The binder covered a largely helical surface of 50S ribosomal protein L31e from Thermoprotei, a component of the large ribosomal subunit.

Target sequence: MSGEIKVWRSKIAPTTRGAIFRAKRWFYATFFSKAPEDKREASKRNWTQLARKLVEETNKEGVSDKGGRVIIYYKDEDGVFTPIRAEVEVYVLEPIKTITVPFTEGSETSENISEVEAEIEEE

The starting design was a helical minibinder of 65 residues: QESPDEYEQRMERIARRELERLRKAGKITEEQERQLDAFFFVMLEPYGGEAALQAMLKRAELMSP

Backbone model:
């Protein structure tokens, strides 16, 4: 086992909370699903502490819904996830334009969009 | 079939709605709401959203006198 520092980095996600979710999935895939019980429980304790801090701090800063990237510095200590620190890069993401690509002739008309479908997508 | 991302987003929306209800009812403070949100996030394992929700609600009860 190396004491080598490793880095995991998300892509920029539409929301910072989404980037933290991607980190959660990476953690479970890397340190939990394939590990013996004692190692995965130790890793989960460490992940829980880091993830709680990530969510709490980004909520406190009011940036959970802004674009973001999560960067985790860690060690793999004999199969145990051992975080050192994490960084959250926060971005303002703005749409620039909408490009309409018709598939059928005349399908570029927005007047065909149904209000019923919009009401079904609750929120 | 719902993807893991869609499932977790749906469970997050449910949990946030419950926390907002509790805060508006005066049963938790704004700070406790933030703490419970973070607690739910760490308890939400892949495909375990109902258990995480129940754990969050139980923890909220323990915070409230």
């Amino acid at each position: 086992m190396s004491g080598e520092i490793k880095v995991w980095r998300s892509k920029i996600a539409p929301t910072t909370r989404g980037a933290i979710f991607r980190a959660k999935r990476w953690f479970y895939a890397t340190f939990f699903s394939k590990a013996p019980e004692d190692k995965r429980e130790a890793s989960k304790r460490n992940w829980t502490q880091l993830a709680r801090k990530l969510v709490e701090e980004t909520n406190k800063e009011g940036v959970s819904d802004k674009g973001g990237r999560v960067i985790i510095y860690y060690k793999d200590e004999d199969g145990v996830f051992t975080p050192i620190r994490a960084e959250v890069e926060v971005y303002v993401l703005e749409p620039i334009k909408t490009i309409t690509v018709p598939f059928t002739e005349g399908s570029e008309t927005s007047e065909n969009i149904s209000e019923v479908e919009a009401e079904i997508e609750e929120e | 079939q719902e993807s893991p991302d869609e499932y977790e987003q749906r469970m997050e929306r449910i949990a946030r709605r419950e926390l907002e209800r509790l805060r508006k009812a005066g049963k938790i403070t704004e700070e406790q709401e933030r703490q419970l949100d973070a607690f739910f996030f760490v308890m939400l394992e892949p495909y375990g959203g109902e258990a995480a929700l129940q754990a969050m609600l139980k923890r909220a009860e323990l915070m409230s006198p």

All structures and effects on binding described here came from computational prediction, and none from laboratory measurement. Each design was made from, and compared with, the best one so far, called the incumbent. The first incumbent was the starting design, which the model could not place reliably on the target, so its residues had no assignable contacts.

The first design put aspartate in place of Val42, in the binder's second helix. This was predicted to be damaging. A small hydrophobic side chain had become a charged one, but no dependable complex emerged to show whether that was the cause.

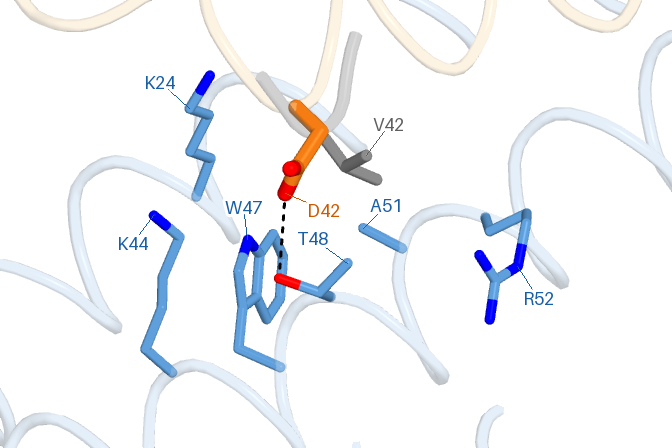
Aspartate (orange) in place of binder Val42 (gray), with target residues in blue, including Thr48, Ala51 and Arg52. Here and below, any dashes link polar atoms that lie close in one sampled model; some don't hold up in repeat predictions, and the text doesn't count them.

Tyrosine in place of Val42 brought a large aromatic ring to the same position. It was expected to hurt, and the binder's placement remained uncertain.

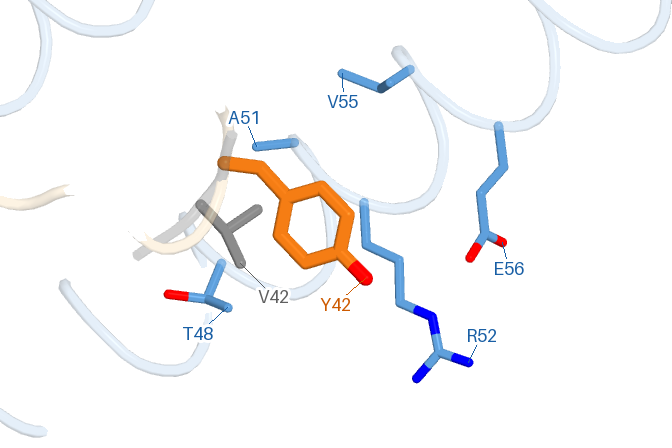
Tyrosine in place of Val42, with target Thr48, Ala51, Arg52 and Val55.

Methionine in place of Asp37 exchanged a negative charge on the second helix for a flexible, nonpolar chain. By the model, this design was less likely to bind. There were no reliable contacts to explain why.

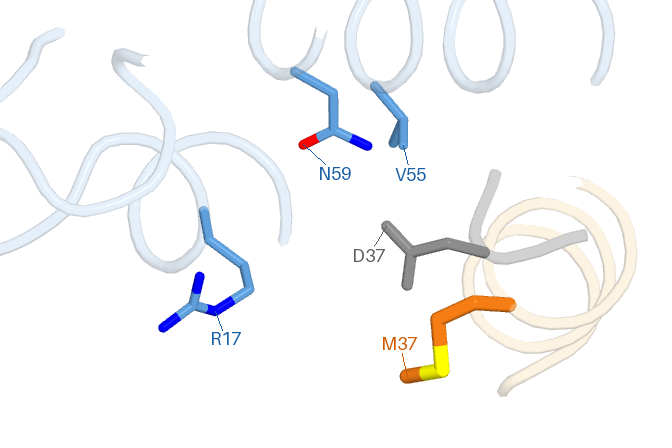
Methionine in place of Asp37, with target Arg17, Val55 and Asn59.

The next design paired methionine in place of Asp37 with alanine in place of Phe41, one helical turn away. The pair was predicted to be damaging. With the binder still unplaced, the loss of the charge could not be separated from that of the ring.

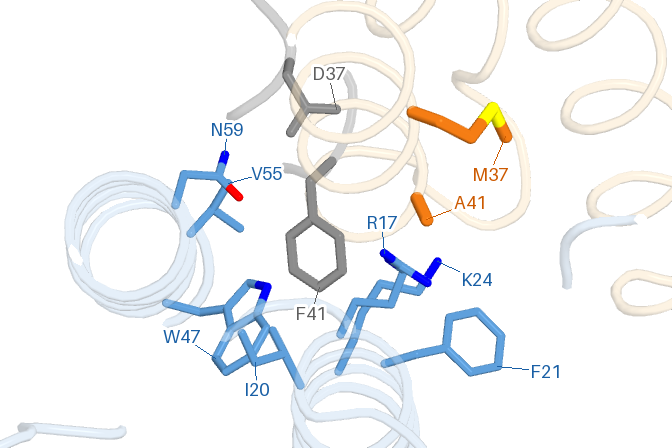
Methionine and alanine in place of Asp37 and Phe41, with target Arg17, Ile20, Phe21 and Val55.

In the first helix, alanine in place of Arg16 removed a long, positive side chain. The substitution was expected to hurt, for no visible structural reason.

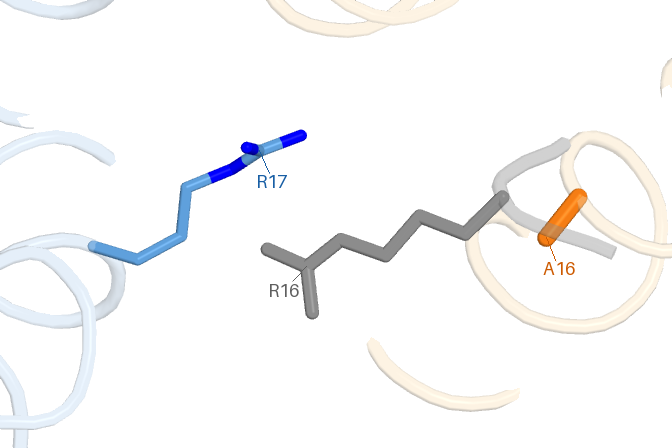
Alanine in place of Arg16, with target Arg17.

Lysine in place of Phe41 turned an aromatic position into a positive one. The model rated binding less likely and again found no convincing arrangement of the two chains.

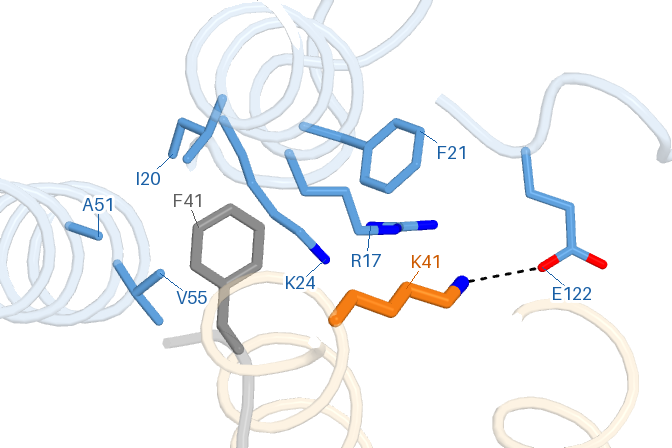
Lysine in place of Phe41, with target Ile20, Phe21, Lys24 and Val55.

Tyrosine in place of Arg34 came together with glutamate in place of Phe41, both in the second helix. The combination was predicted to be damaging and gave no trustworthy complex. Every design lacking Phe41 had fallen behind, which suggested that its ring was useful.

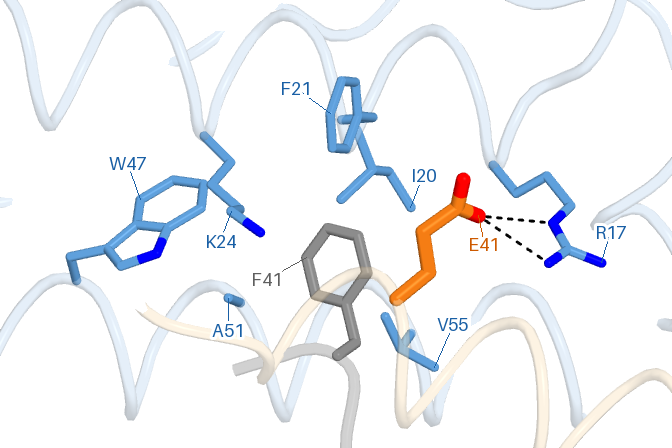
Glutamate in place of Phe41, with target Ile20, Phe21, Lys24 and Val55.

Another design combined glutamate in place of Asp5, in the first helix, with leucine in place of Val42. These were expected to hurt. Each kept its chemical character while adding a carbon, and the unsettled docking offered no explanation.

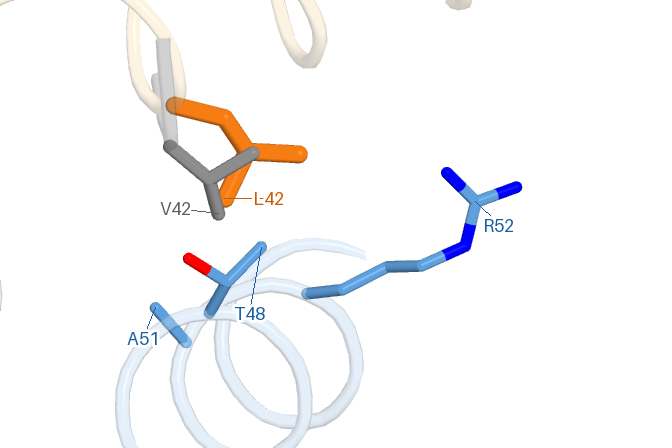
Leucine in place of Val42, with target Thr48, Ala51 and Arg52.

Methionine in place of both Asp37 and Val42 made the second helix more hydrophobic. The result was less likely to bind, by the model, and its position was doubtful. The starting design remained the incumbent.

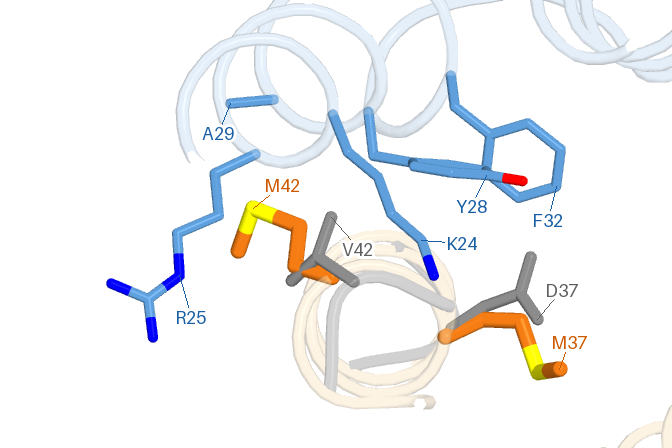
Methionines in place of Asp37 and Val42, with the old binder laid onto the new pose beside target Lys24, Arg25, Tyr28 and Phe32.

Glutamate in place of Gln9 and aspartate in place of Glu12 added one acid to the first helix and shortened another. This pair was predicted to be strongly advantageous and was carried forward. The binder now took a well-defined position, in which Glu9 formed a salt bridge with target Arg25, Asp12 formed one with target Arg17, and both lay against target Phe21. Acids matched to the arginines on either side of that ring probably fixed the helix in register, although neither substitution was tested alone.

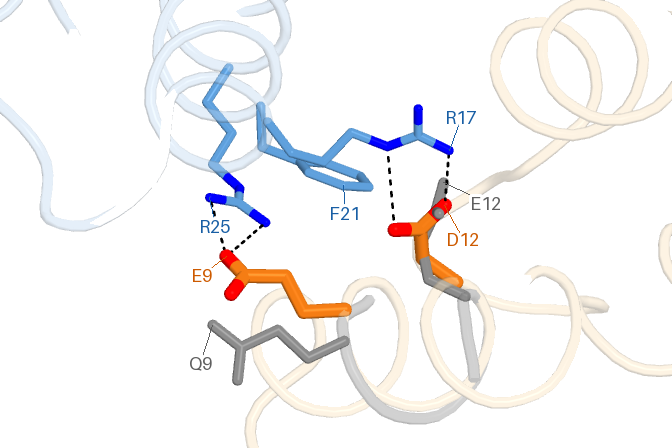
Glutamate and aspartate in place of Gln9 and Glu12, with target Arg17, Phe21 and Arg25.

On this new incumbent, leucine in place of Val42 was tried by itself. The valine had nestled against target Thr48, Ala51 and Arg52. The substitution was expected to hurt badly, and the defined binding position disappeared. A site suited to a compact nonpolar side chain would account for this, and would fit the earlier designs with aspartate, tyrosine, leucine or methionine there.

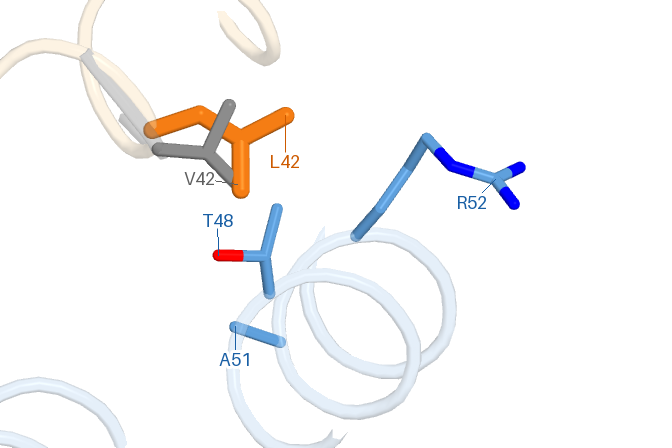
Leucine in place of Val42, beside target Thr48, Ala51 and Arg52.

Aspartate in place of Glu45 shortened a binder loop residue that had made a salt bridge with target Lys44. The model found this design more likely to bind, and it became the incumbent. Asp45 held no consistent contact with the target, but binder Phe41 gained packing against target Lys24. Releasing the salt bridge may have let the neighbouring helix settle more favorably.

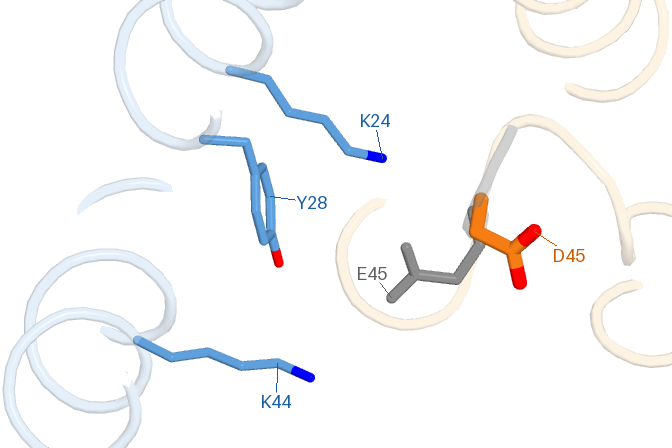
Aspartate in place of Glu45, with target Lys24, Tyr28 and Lys44.

Next came lysine in place of Glu8 and isoleucine in place of Glu9, in the first helix. Both glutamates had rested on target Phe21 and paired with target Arg25, and Glu8 had also paired with target Lys24. The change was predicted to be severely damaging. The binder could no longer be placed with confidence, plausibly because the salt bridges were gone and a positive charge now faced a basic patch.

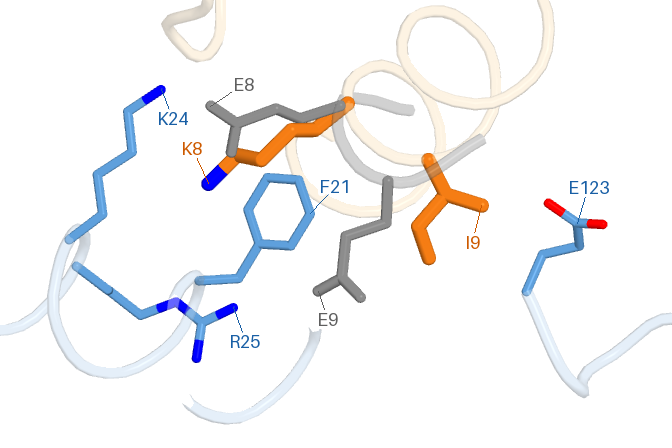
Lysine and isoleucine in place of Glu8 and Glu9, with target Phe21, Lys24 and Arg25.

Tyrosine in place of Arg34 returned, this time with proline in place of Gly49 in the third helix. The arginine had lain against target Asn59 and Lys60, while the glycine had no lasting target contact. Together they were expected to help, and both were kept. Tyr34 retained the arginine's partners. Binder Asp37 gained packing on target Val55, and binder Asp45 now bridged to target Lys24 and touched target Tyr28, although binder Leu44 lost a backbone hydrogen bond to target Lys24. Tyrosine may have removed repulsion near target Lys60, or proline may have stiffened the start of its helix, but their contributions were not separated.

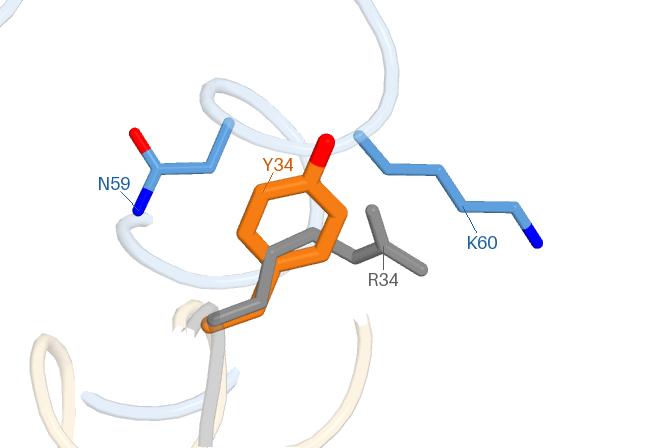
Tyrosine in place of Arg34, with target Asn59 and Lys60.

Aspartate in place of Glu8 was combined with aspartate in place of Gln35, in the second helix. Glu8 had engaged target Phe21, Lys24 and Arg25, whereas Gln35 had only grazed target Glu56. By the model, binding became far less likely. The binder docked differently, with Asp8 keeping target Phe21 and Arg25 but losing Lys24, and Asp35 just brushing target Lys44. The shorter acid at position 8 perhaps could not span both basic residues, though the new charge at 35 could also have been responsible.

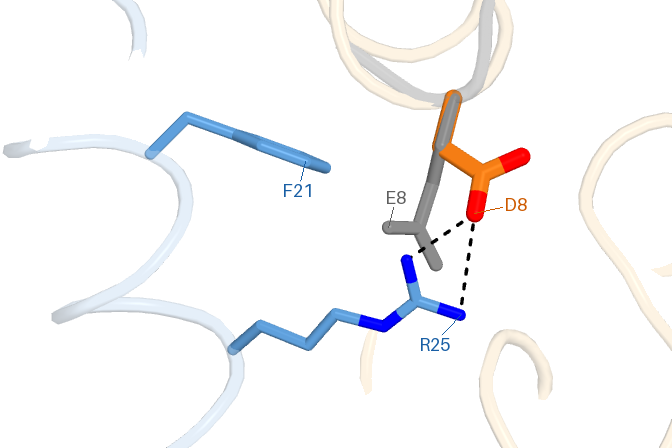
Aspartate in place of Glu8, with the old binder laid onto the new pose beside target Phe21 and Arg25.

Tyrosine in place of Glu8 was then paired with methionine in place of Ala38. The glutamate had held those same contacts, and the alanine, in the second helix, had sat against target Arg52, Val55 and Glu56. This design was expected to hurt binding greatly, and no reliable complex remained. Lost salt bridges, crowding where a methyl group had fitted, or both were plausible causes.

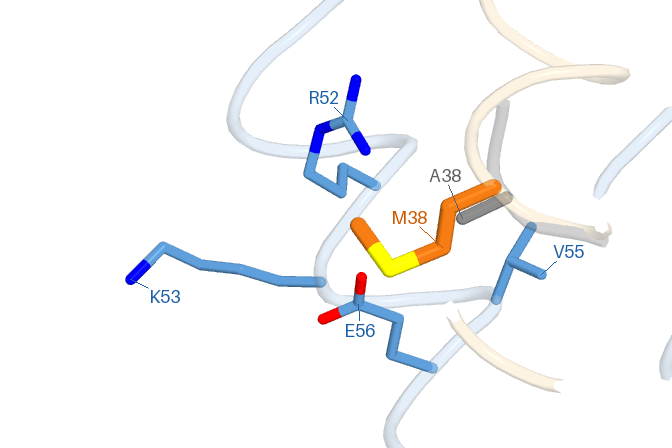
Methionine in place of Ala38, with the variant laid onto the earlier pose beside target Arg52, Lys53, Val55 and Glu56.

Leucine in place of Tyr47 changed a binder loop residue that had no persistent contact with the target. It was predicted to be advantageous and was retained. The leucine made no steady contact either, but binder Val42 picked up packing against target Ala51. The effect was presumably indirect, perhaps through the shape of the loop, and the contacts explained little more.

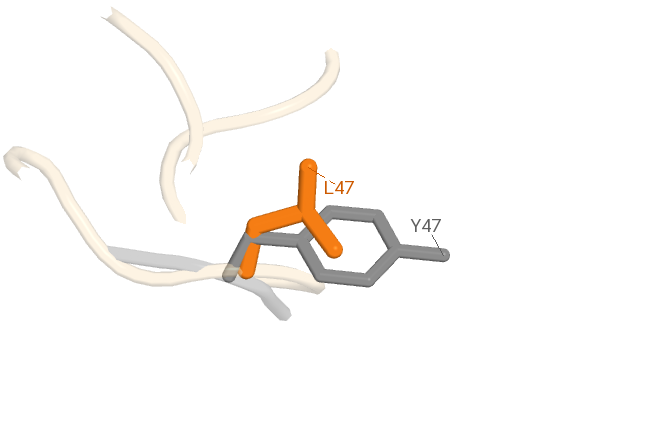
Leucine in place of Tyr47, with no target residue near enough to be drawn.

That design was the best overall. It carried Glu9, Asp12, Tyr34, Asp45, Leu47 and Pro49, had a confidently predicted interface, and was far more likely to bind than the starting design, by the model.

Final sequence: QESPDEYEERMDRIARRELERLRKAGKITEEQEYQLDAFFFVMLDPLGPEAALQAMLKRAELMSP

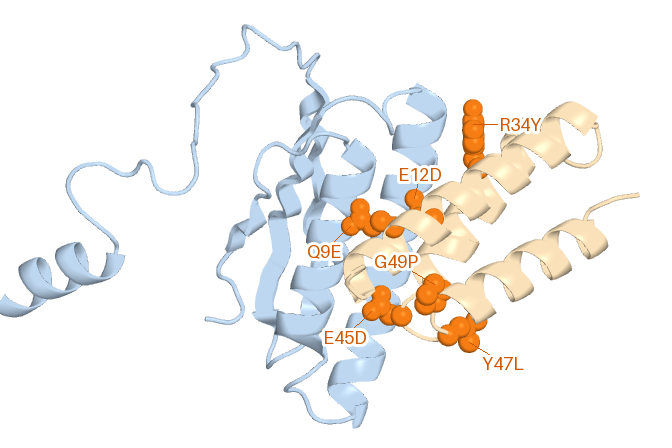
The whole final complex, with the target pale blue, the binder pale orange and the side chains that differ from the start as orange spheres.

The predictions favored an acidic first helix laid across target Phe21 and the basic residues around it. Binder Asp5, Glu8 and Glu9 paired with target Arg25, Glu8 also reached target Lys24, and Asp12 met target Arg17. Binder Asp37 and Asp45 extended this pattern, pairing with target Arg17 and Lys24 respectively, and Asp37 also hydrogen-bonded to target Asn59. Binder Arg16 bridged to target Asp65, despite lying near the like charge of target Arg17.

On the second helix, the predictions favored an aromatic ring at 41, against target Ile20, Phe21, Lys24, Ala51 and Val55, with small nonpolar side chains at 38 and 42. Binder Tyr34 and Leu44 added packing at either end. Beyond that helix, they preferred the shorter acid at 45 and leucine at 47, while proline at 49 was supported only alongside Tyr34. The changes to avoid, by the model, were replacing Phe41, enlarging or charging Val42, and removing the charge of Arg16 or Asp37. Altering Glu8 or enlarging Ala38 also looked risky, although each was seen only together with another substitution.